# Minibinder substitutions against a Pirellulaceae signal peptide and transmembrane protein

The target is a signal peptide and transmembrane protein from Pirellulaceae, possibly a single domain of it.

Target sequence: MSVTISIAPTSEDTWIIRNAVYRWLVARVADLHADQPDVVEQLTISGYCGGISLDRHLQESPELARRIADALRATIDHIRTHAGPLTDDSDAPWPELQPQVCTALDDLQLLLDRFAVVADP

Starting binder sequence: DELKSKIRFYARQIADFEFNKKLYDYFKENGINEFFIDDPDEEQVKVYKKLQKILKELLKEAAA

Modelled complex:
Amino acid sequence: MSVTISIAPTSEDTWIIRNAVYRWLVARVADLHADQPDVVEQLTISGYCGGISLDRHLQESPELARRIADALRATIDHIRTHAGPLTDDSDAPWPELQPQVCTALDDLQLLLDRFAVVADP
Amino acid sequence: DELKSKIRFYARQIADFEFNKKLYDYFKENGINEFFIDDPDEEQVKVYKKLQKILKELLKEAAA
Repeated sequence: MSVTISIAPTSEDTWIIRNAVYRWLVARVADLHADQPDVVEQLTISGYCGGISLDRHLQESPELARRIADALRATIDHIRTHAGPLTDDSDAPWPELQPQVCTALDDLQLLLDRFAVVADP
Repeated sequence: DELKSKIRFYARQIADFEFNKKLYDYFKENGINEFFIDDPDEEQVKVYKKLQKILKELLKEAAA
């Protein structure tokens, strides 16, 4: 099934993507944030669990939830700025879908910006 | 303690799967973001069943 990222339990606060694109995004997070293996591990297992509810993670592990969101935001920003260097054509399962994926990454960035406001004490 | 932390971790992953399955079904049934809707993934189901088994064993250990 597709993978969701949620900041609240509503469809308006939920982002959804194809599993292959999510795995690709997490591989990019791992490339840039190898010093945070707990963030990468949680994102990886969350993909097998169909997604991640950042609002629920914020309640139980607020520092980890914030680091996950920040790592995703930083990774998306890097992709939007330097897409060529991070794109491995053999690992990118969707070159014909790049406009749709770029729009989806922008949508996720906006969602995570909203989460950062809610998560900030 | 370490056992309680493991129980919380696996219970979290199972709860996340069940919640995310409801969201996926809602998006699929209502045609929301239909371009990004995938077919069911056998590996995700295998992981879910494995997490349930692990949690069951941890709860047995905690009760012993």

All structures and outcomes described here are computed predictions, and none has been measured experimentally.

## Step 1: F9D + D41E + Q44R

Together, these substitutions are predicted to weaken binding greatly relative to the starting design, which remains the reference. In that design, binder F9 on the first helix rests against target I45, and loop residue D41 only grazes the target. Q44, on the second helix, hydrogen-bonds to the backbone of target M1 and G47. The variant cannot be placed reliably. Losing either the hydrophobic contact or the backbone bonds could be responsible, but the effects cannot be separated.

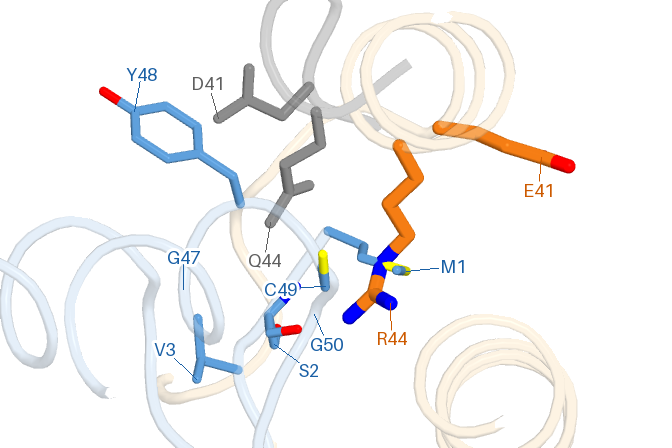
Q44R and D41E overlaid on the reference pose near target M1, G47 and Y48, with old side chains gray, new ones orange and target residues blue. Only one of the repeated predictions is pictured each time, with dashes for its possible hydrogen bonds; the description keeps to bonds found in a majority of the models.

## Step 2: R12D

R12D is predicted to weaken binding and is dropped. On the binder's first helix, R12 lies along target R56, H57 and E60, forming a salt bridge with E60 and a hydrogen bond to the R56 backbone. The variant has no dependable pose. Although aspartate would remove the like-charge pairing with R56, it plausibly creates another with E60 and is too short to cover the same surface.

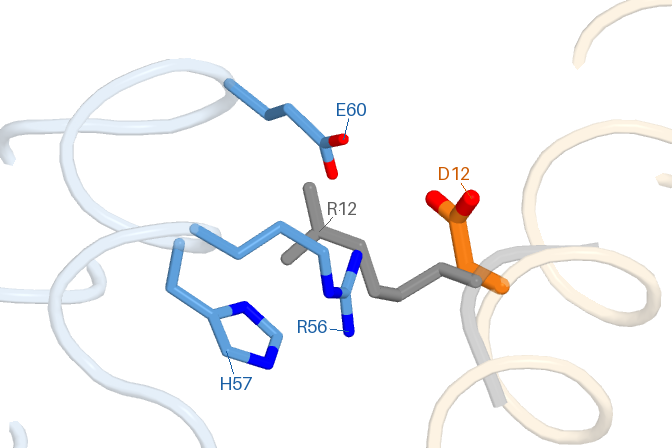
R12D beside target R56, H57 and E60.

## Step 3: F17E

Predicted binding is much weaker with F17E, so the reference is unchanged. Binder F17 extends from the first helix onto target M1 and C49, both sulfur-containing and largely nonpolar. The model finds no convincing arrangement for the variant. A likely reason is the cost of drawing a carboxylate out of water onto a patch with no positive side chain to pair with it.

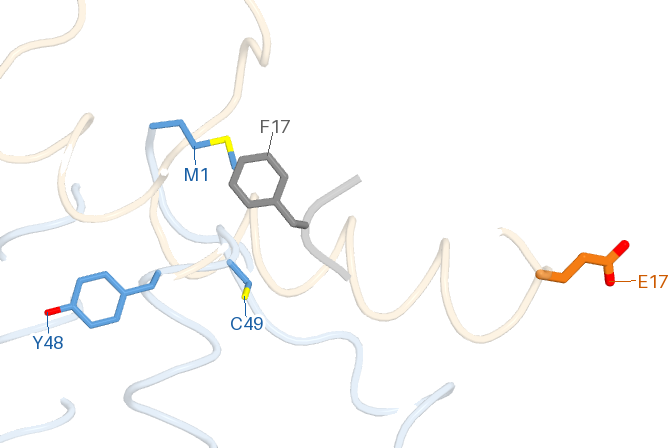
F17E overlaid on the reference pose, with target M1, Y48 and C49.

## Step 4: Y24L

Y24L leaves predicted binding about the same and is not adopted. Binder Y24, late in the first helix, contacts target M1 and S2. Leucine keeps M1 and trades S2 for T4 and I16. Elsewhere, small gains and losses appear to offset each other: binder P40 reaches target M1, for example, while binder F19 leaves target P9. An aliphatic side chain can evidently stand in for tyrosine here.

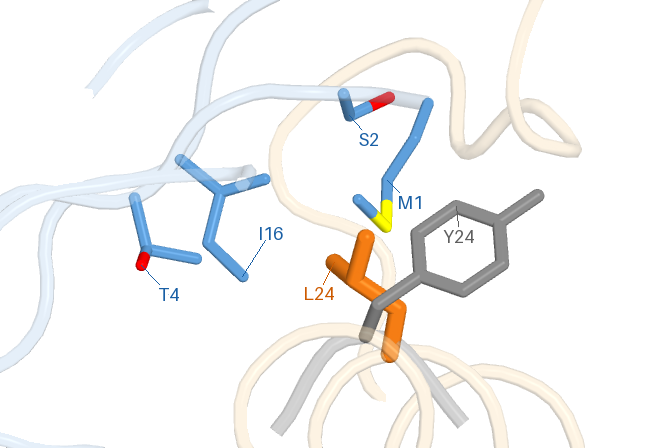
Y24L among target M1, S2, T4 and I16.

## Step 5: F19Y + Y24W + D38E

This combination is predicted to strengthen binding and becomes the reference. On the binder's first helix, Y19 meets target S53 and R56 where phenylalanine met P9, while W24 keeps the M1 and S2 contacts with a larger ring. In the loop, E38 retains hydrogen bonding to target S2 and the N19 backbone and adds a bond to the N19 side chain.

Binder F36 also gains target I16, and binder Q44 bonds to N19, although binder R12 loses touch with R56. This step alone cannot assign the gain to any one substitution.

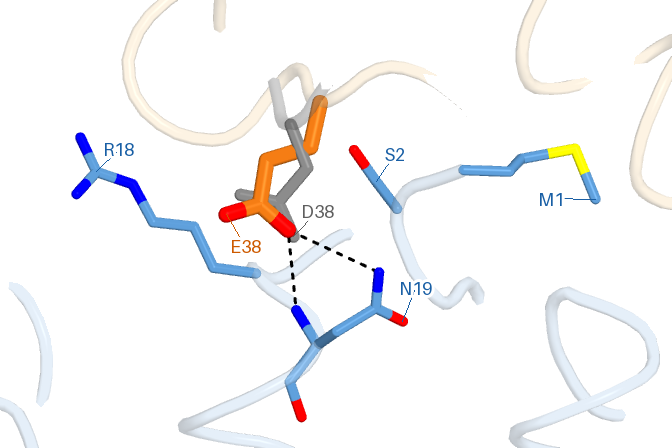
D38E with target M1, S2, R18 and N19.

## Step 6: R12Y + N20E + I32L

A large loss of predicted binding follows, and the set is discarded. The variant has no trustworthy pose. In the reference, binder R12 pairs with target E60, and loop residue I32 merely brushes S11. Binder N20 sits against target G50 and G51, hydrogen-bonding to T4 and the backbone of C49 and G51. Glutamate is longer and cannot donate hydrogen bonds as the amide does, making N20E a plausible but unisolated cause.

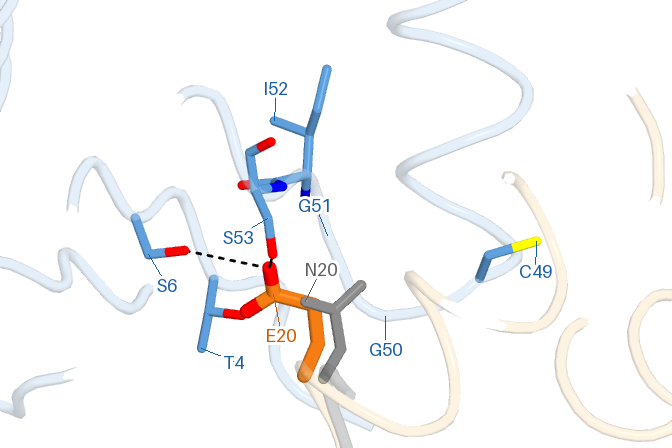
N20E near target T4, C49, G50 and G51.

## Step 7: E38W

E38W is predicted to weaken binding sharply, and glutamate stays. Binder E38 ties the loop to the target, pairing its backbone with S2, lying against R18 and hydrogen-bonding to N19. No reliable complex emerges with tryptophan. The bulky indole probably cannot fit this polar site or replace the carboxylate as a hydrogen-bond acceptor, which could disturb the backbone pairing as well.

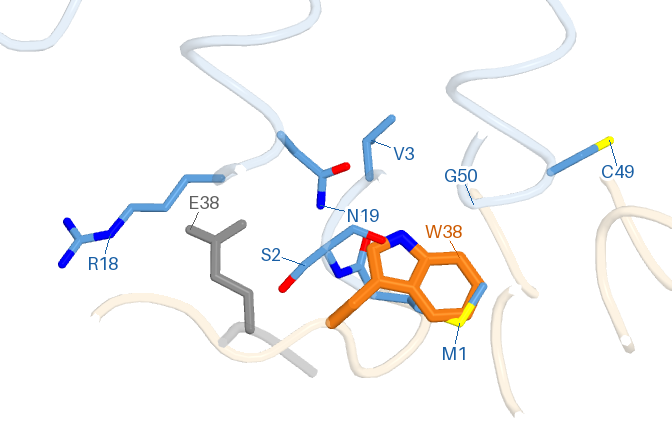
E38W overlaid on the reference pose, with target M1, S2, R18 and N19.

## Step 8: R12Q

With R12Q, predicted binding strengthens, and the variant becomes the reference. Binder Q12 gives up the salt bridge to target E60 but still touches H57 and E60, and it adds a hydrogen bond to H57. The salt bridge is therefore dispensable in the model. Considered alongside R12D, this suggests that a neutral polar side chain suits a site flanked by both positive R56 and negative E60.

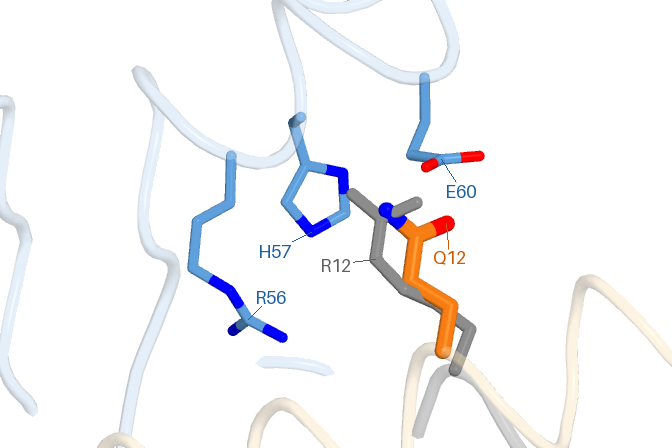
R12Q beside target R56, H57 and E60.

## Step 9: F36Y

The model predicts weaker binding for F36Y, which is not kept. From the binder's loop, F36 spans target I16 and I17 on a strand and Q100 and A104 on a helix. Tyrosine preserves the isoleucine contacts and the backbone hydrogen bond to S2, but loses Q100 and A104. The added hydroxyl seems to be poorly accommodated in this mostly nonpolar pocket.

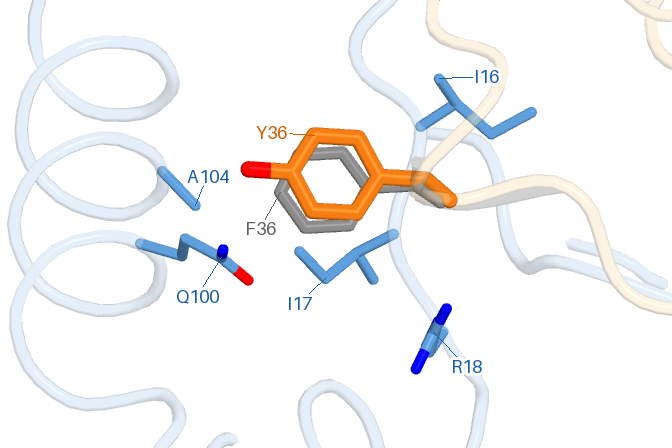
F36Y among target I16, I17, Q100 and A104.

## Step 10: Y26H

Y26H makes no appreciable difference to predicted binding, and the reference keeps tyrosine. At this position near the end of the binder's first helix, either ring makes only glancing contact with target S11. The neutral result fits a peripheral site where little surface is buried.

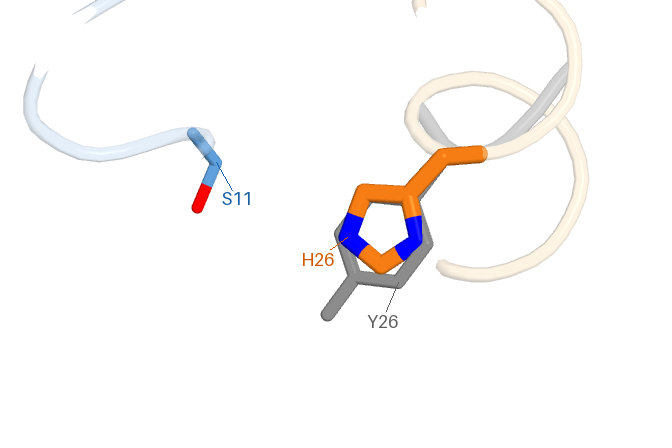
Y26H next to target S11.

## Step 11: Q44H

Q44H is predicted to weaken binding, so glutamine is retained. Binder Q44 hydrogen-bonds to target N19 and to the backbone of M1 and G47. Histidine still lies against M1 and Y48 but makes none of those bonds, and the salt bridge between binder D41 and target R23 also disappears. The rigid ring apparently fills the space without matching the geometry of the flexible amide.

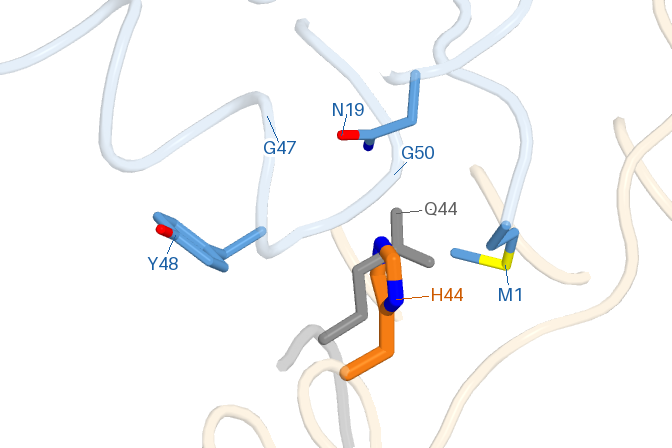
Q44H with target M1, N19, G47 and Y48.

## Step 12: Y19F

Returning to phenylalanine with Y19F weakens predicted binding, and the reference stands. Binder Y19 now contacts target P9, S53 and R56, whereas phenylalanine reaches only P9. The hydroxyl appears to extend the ring toward these polar neighbors, even without a modelled hydrogen bond. This isolates a benefit of the tyrosine introduced in step 5.

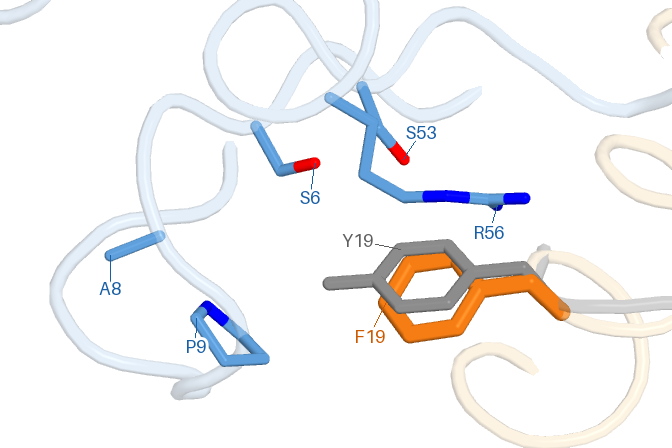
Y19F near target P9, S53 and R56.

## Step 13: W24Y + F36G + E38M

These substitutions are predicted to weaken binding severely, and none is carried forward. The variant's placement is unresolved. On the binder, W24Y shrinks the ring over target M1 and S2, F36G removes the side chain between I16, I17, Q100 and A104, and E38M removes the carboxylate beside R18 and N19. Stripping the loop of both nonpolar and polar anchors may explain the loss, but the individual shares are unknown.

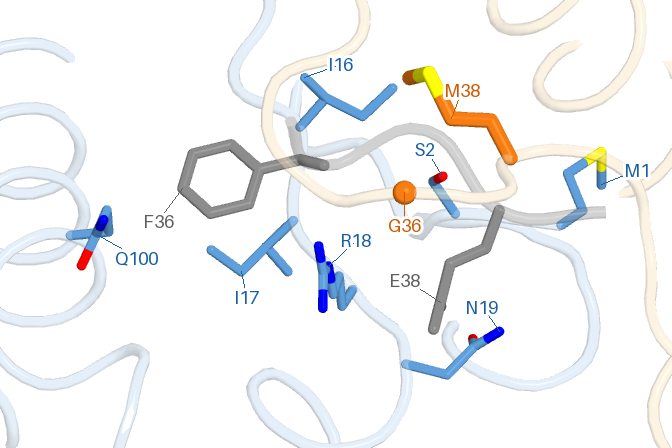
E38M and F36G overlaid on the reference pose, with target I16, I17, R18, N19 and Q100.

## Step 14: N20Q

Binding is predicted to weaken with N20Q, and asparagine stays. Binder Q20 keeps the hydrogen bond to target T4 and adds bonds to S6, S53 and the I52 backbone, but loses those to the backbone of C49 and G51. Neighbors gain contacts too, including a bond from binder Y19 to target D55. These gains do not explain the outcome, which suggests that the shorter amide's fit against the target backbone matters more than a wider network.

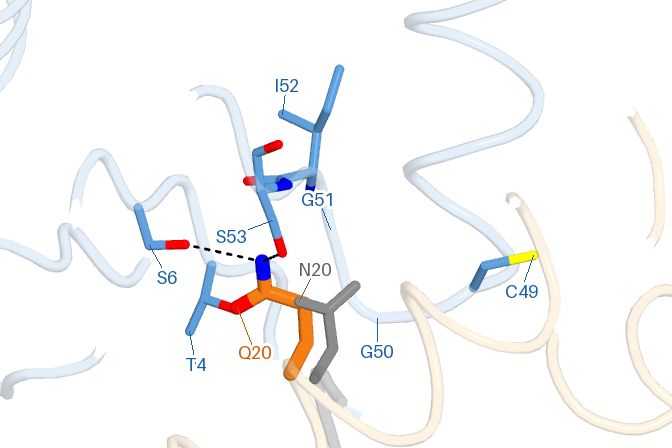
N20Q among target T4, S6, C49, G51, I52 and S53.

## Step 15: Q13G

Q13G causes a steep drop in predicted binding and is set aside. On the first helix, binder Q13 hydrogen-bonds to target Q42 and leans on I45. Glycine loses both and only skims C49. The damage spreads along the helix, as binder F9 leaves target I45, Q12 loses its bond to H57, and Y19 leaves S53. Glycine's low helix propensity may compound the loss of the side chain.

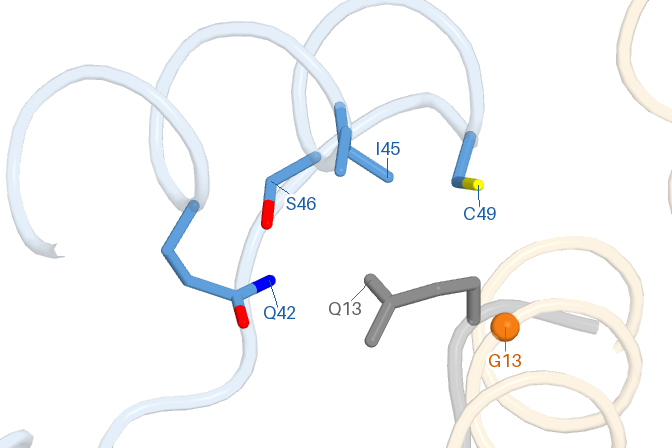
Q13G with target Q42, I45 and C49.

## Step 16: F17H

F17H is predicted to strengthen binding and becomes the reference. Binder H17 keeps the contact with target C49, gives up M1 and makes no new hydrogen bond, so the contacts do not account for the gain. Given the result for F17E, one reading is that the site accepts a smaller, more polar ring but not a negative charge.

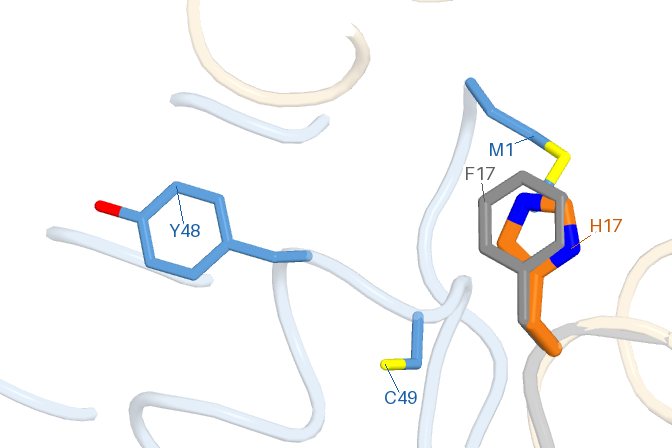
F17H beside target M1, Y48 and C49.

## Step 17: W24D

Predicted binding falls markedly with W24D, so tryptophan remains. In the reference, binder W24 covers target M1 and S2 and hydrogen-bonds to S2. Aspartate retains only M1, and binder F36 loses target A104. Since leucine matched tyrosine earlier, the problem is probably a short, charged side chain where nonpolar bulk is needed, more than the absence of a ring.

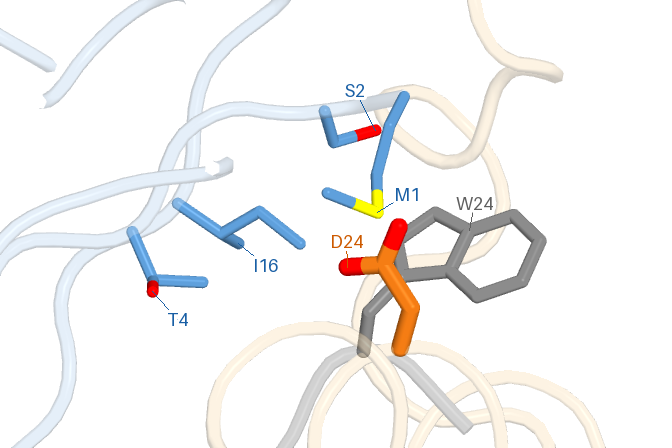
W24D near target M1, S2, T4 and I16.

## Step 18: E38D

Restoring aspartate with E38D is predicted to weaken binding substantially, and the reference keeps glutamate. Binder D38 preserves the backbone pairing with target S2 and the bond to the N19 backbone, and even adds bonding to S2, but it no longer nestles against N19. Farther away, binder Q12 loses its bond to H57, and Y19 loses S53 and R56. The shorter side chain may shift how the whole binder sits, which supports a contribution from D38E in step 5.

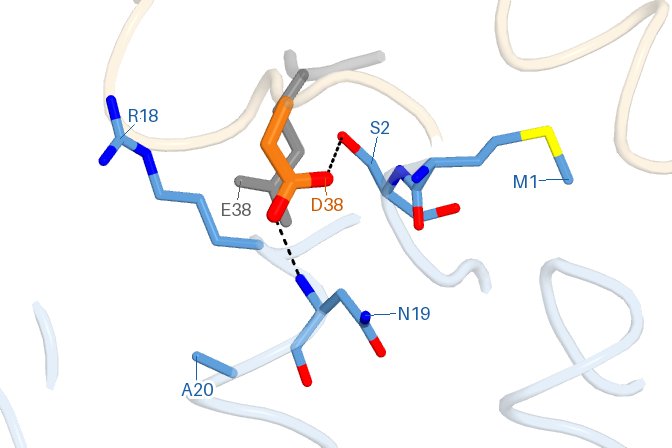
E38D with target M1, S2, R18 and N19.

## The final design

The best design overall is the reference from step 16, carrying R12Q + F17H + F19Y + Y24W + D38E. It is predicted to bind far more strongly than the starting design, and its interface is modelled with confidence.

Final binder sequence: DELKSKIRFYAQQIADHEYNKKLWDYFKENGINEFFIEDPDEEQVKVYKKLQKILKELLKEAAA

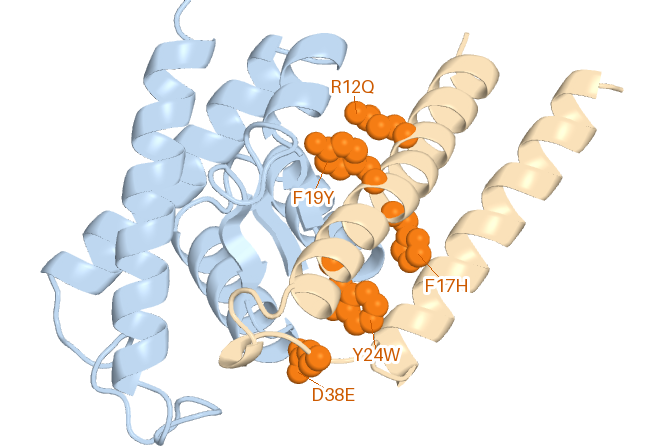
The final complex, with the target pale blue, the binder pale orange and side chains that differ from the start shown as orange spheres.

## What this target wants from a binder

The predictions favor a binder that surrounds the target's N-terminal M1 and S2 with two helices and a connecting loop. Along the first helix, they favor neutral amides at binder positions 12, 13 and 20: glutamine for target H57, glutamine for Q42 and I45, and asparagine for the backbone of C49 and G51. Histidine is preferred at 17, against C49, and tyrosine at 19, reaching S53 and R56. Position 24 appears to need nonpolar bulk over M1; the final design has tryptophan, although its advantage is never isolated.

In the loop, the model prefers phenylalanine at 36 for the pocket formed by target I16, I17, Q100 and A104, and glutamate at 38 beside R18 and N19, with the backbone paired to S2. On the second helix, glutamine at 44 supplies hydrogen bonds to the backbone of M1 and G47. Binder F9, F27 and F35 also contact the target but are not tested individually, while peripheral position 26 tolerates histidine.

The predictions argue against acidic side chains at binder positions 12, 17 and 24, glycine at 13, histidine at 44, and aspartate or tryptophan at 38. Even conservative substitutions need care: an extra methylene at 20, an extra hydroxyl at 36 or a missing hydroxyl at 19 each weakens predicted binding.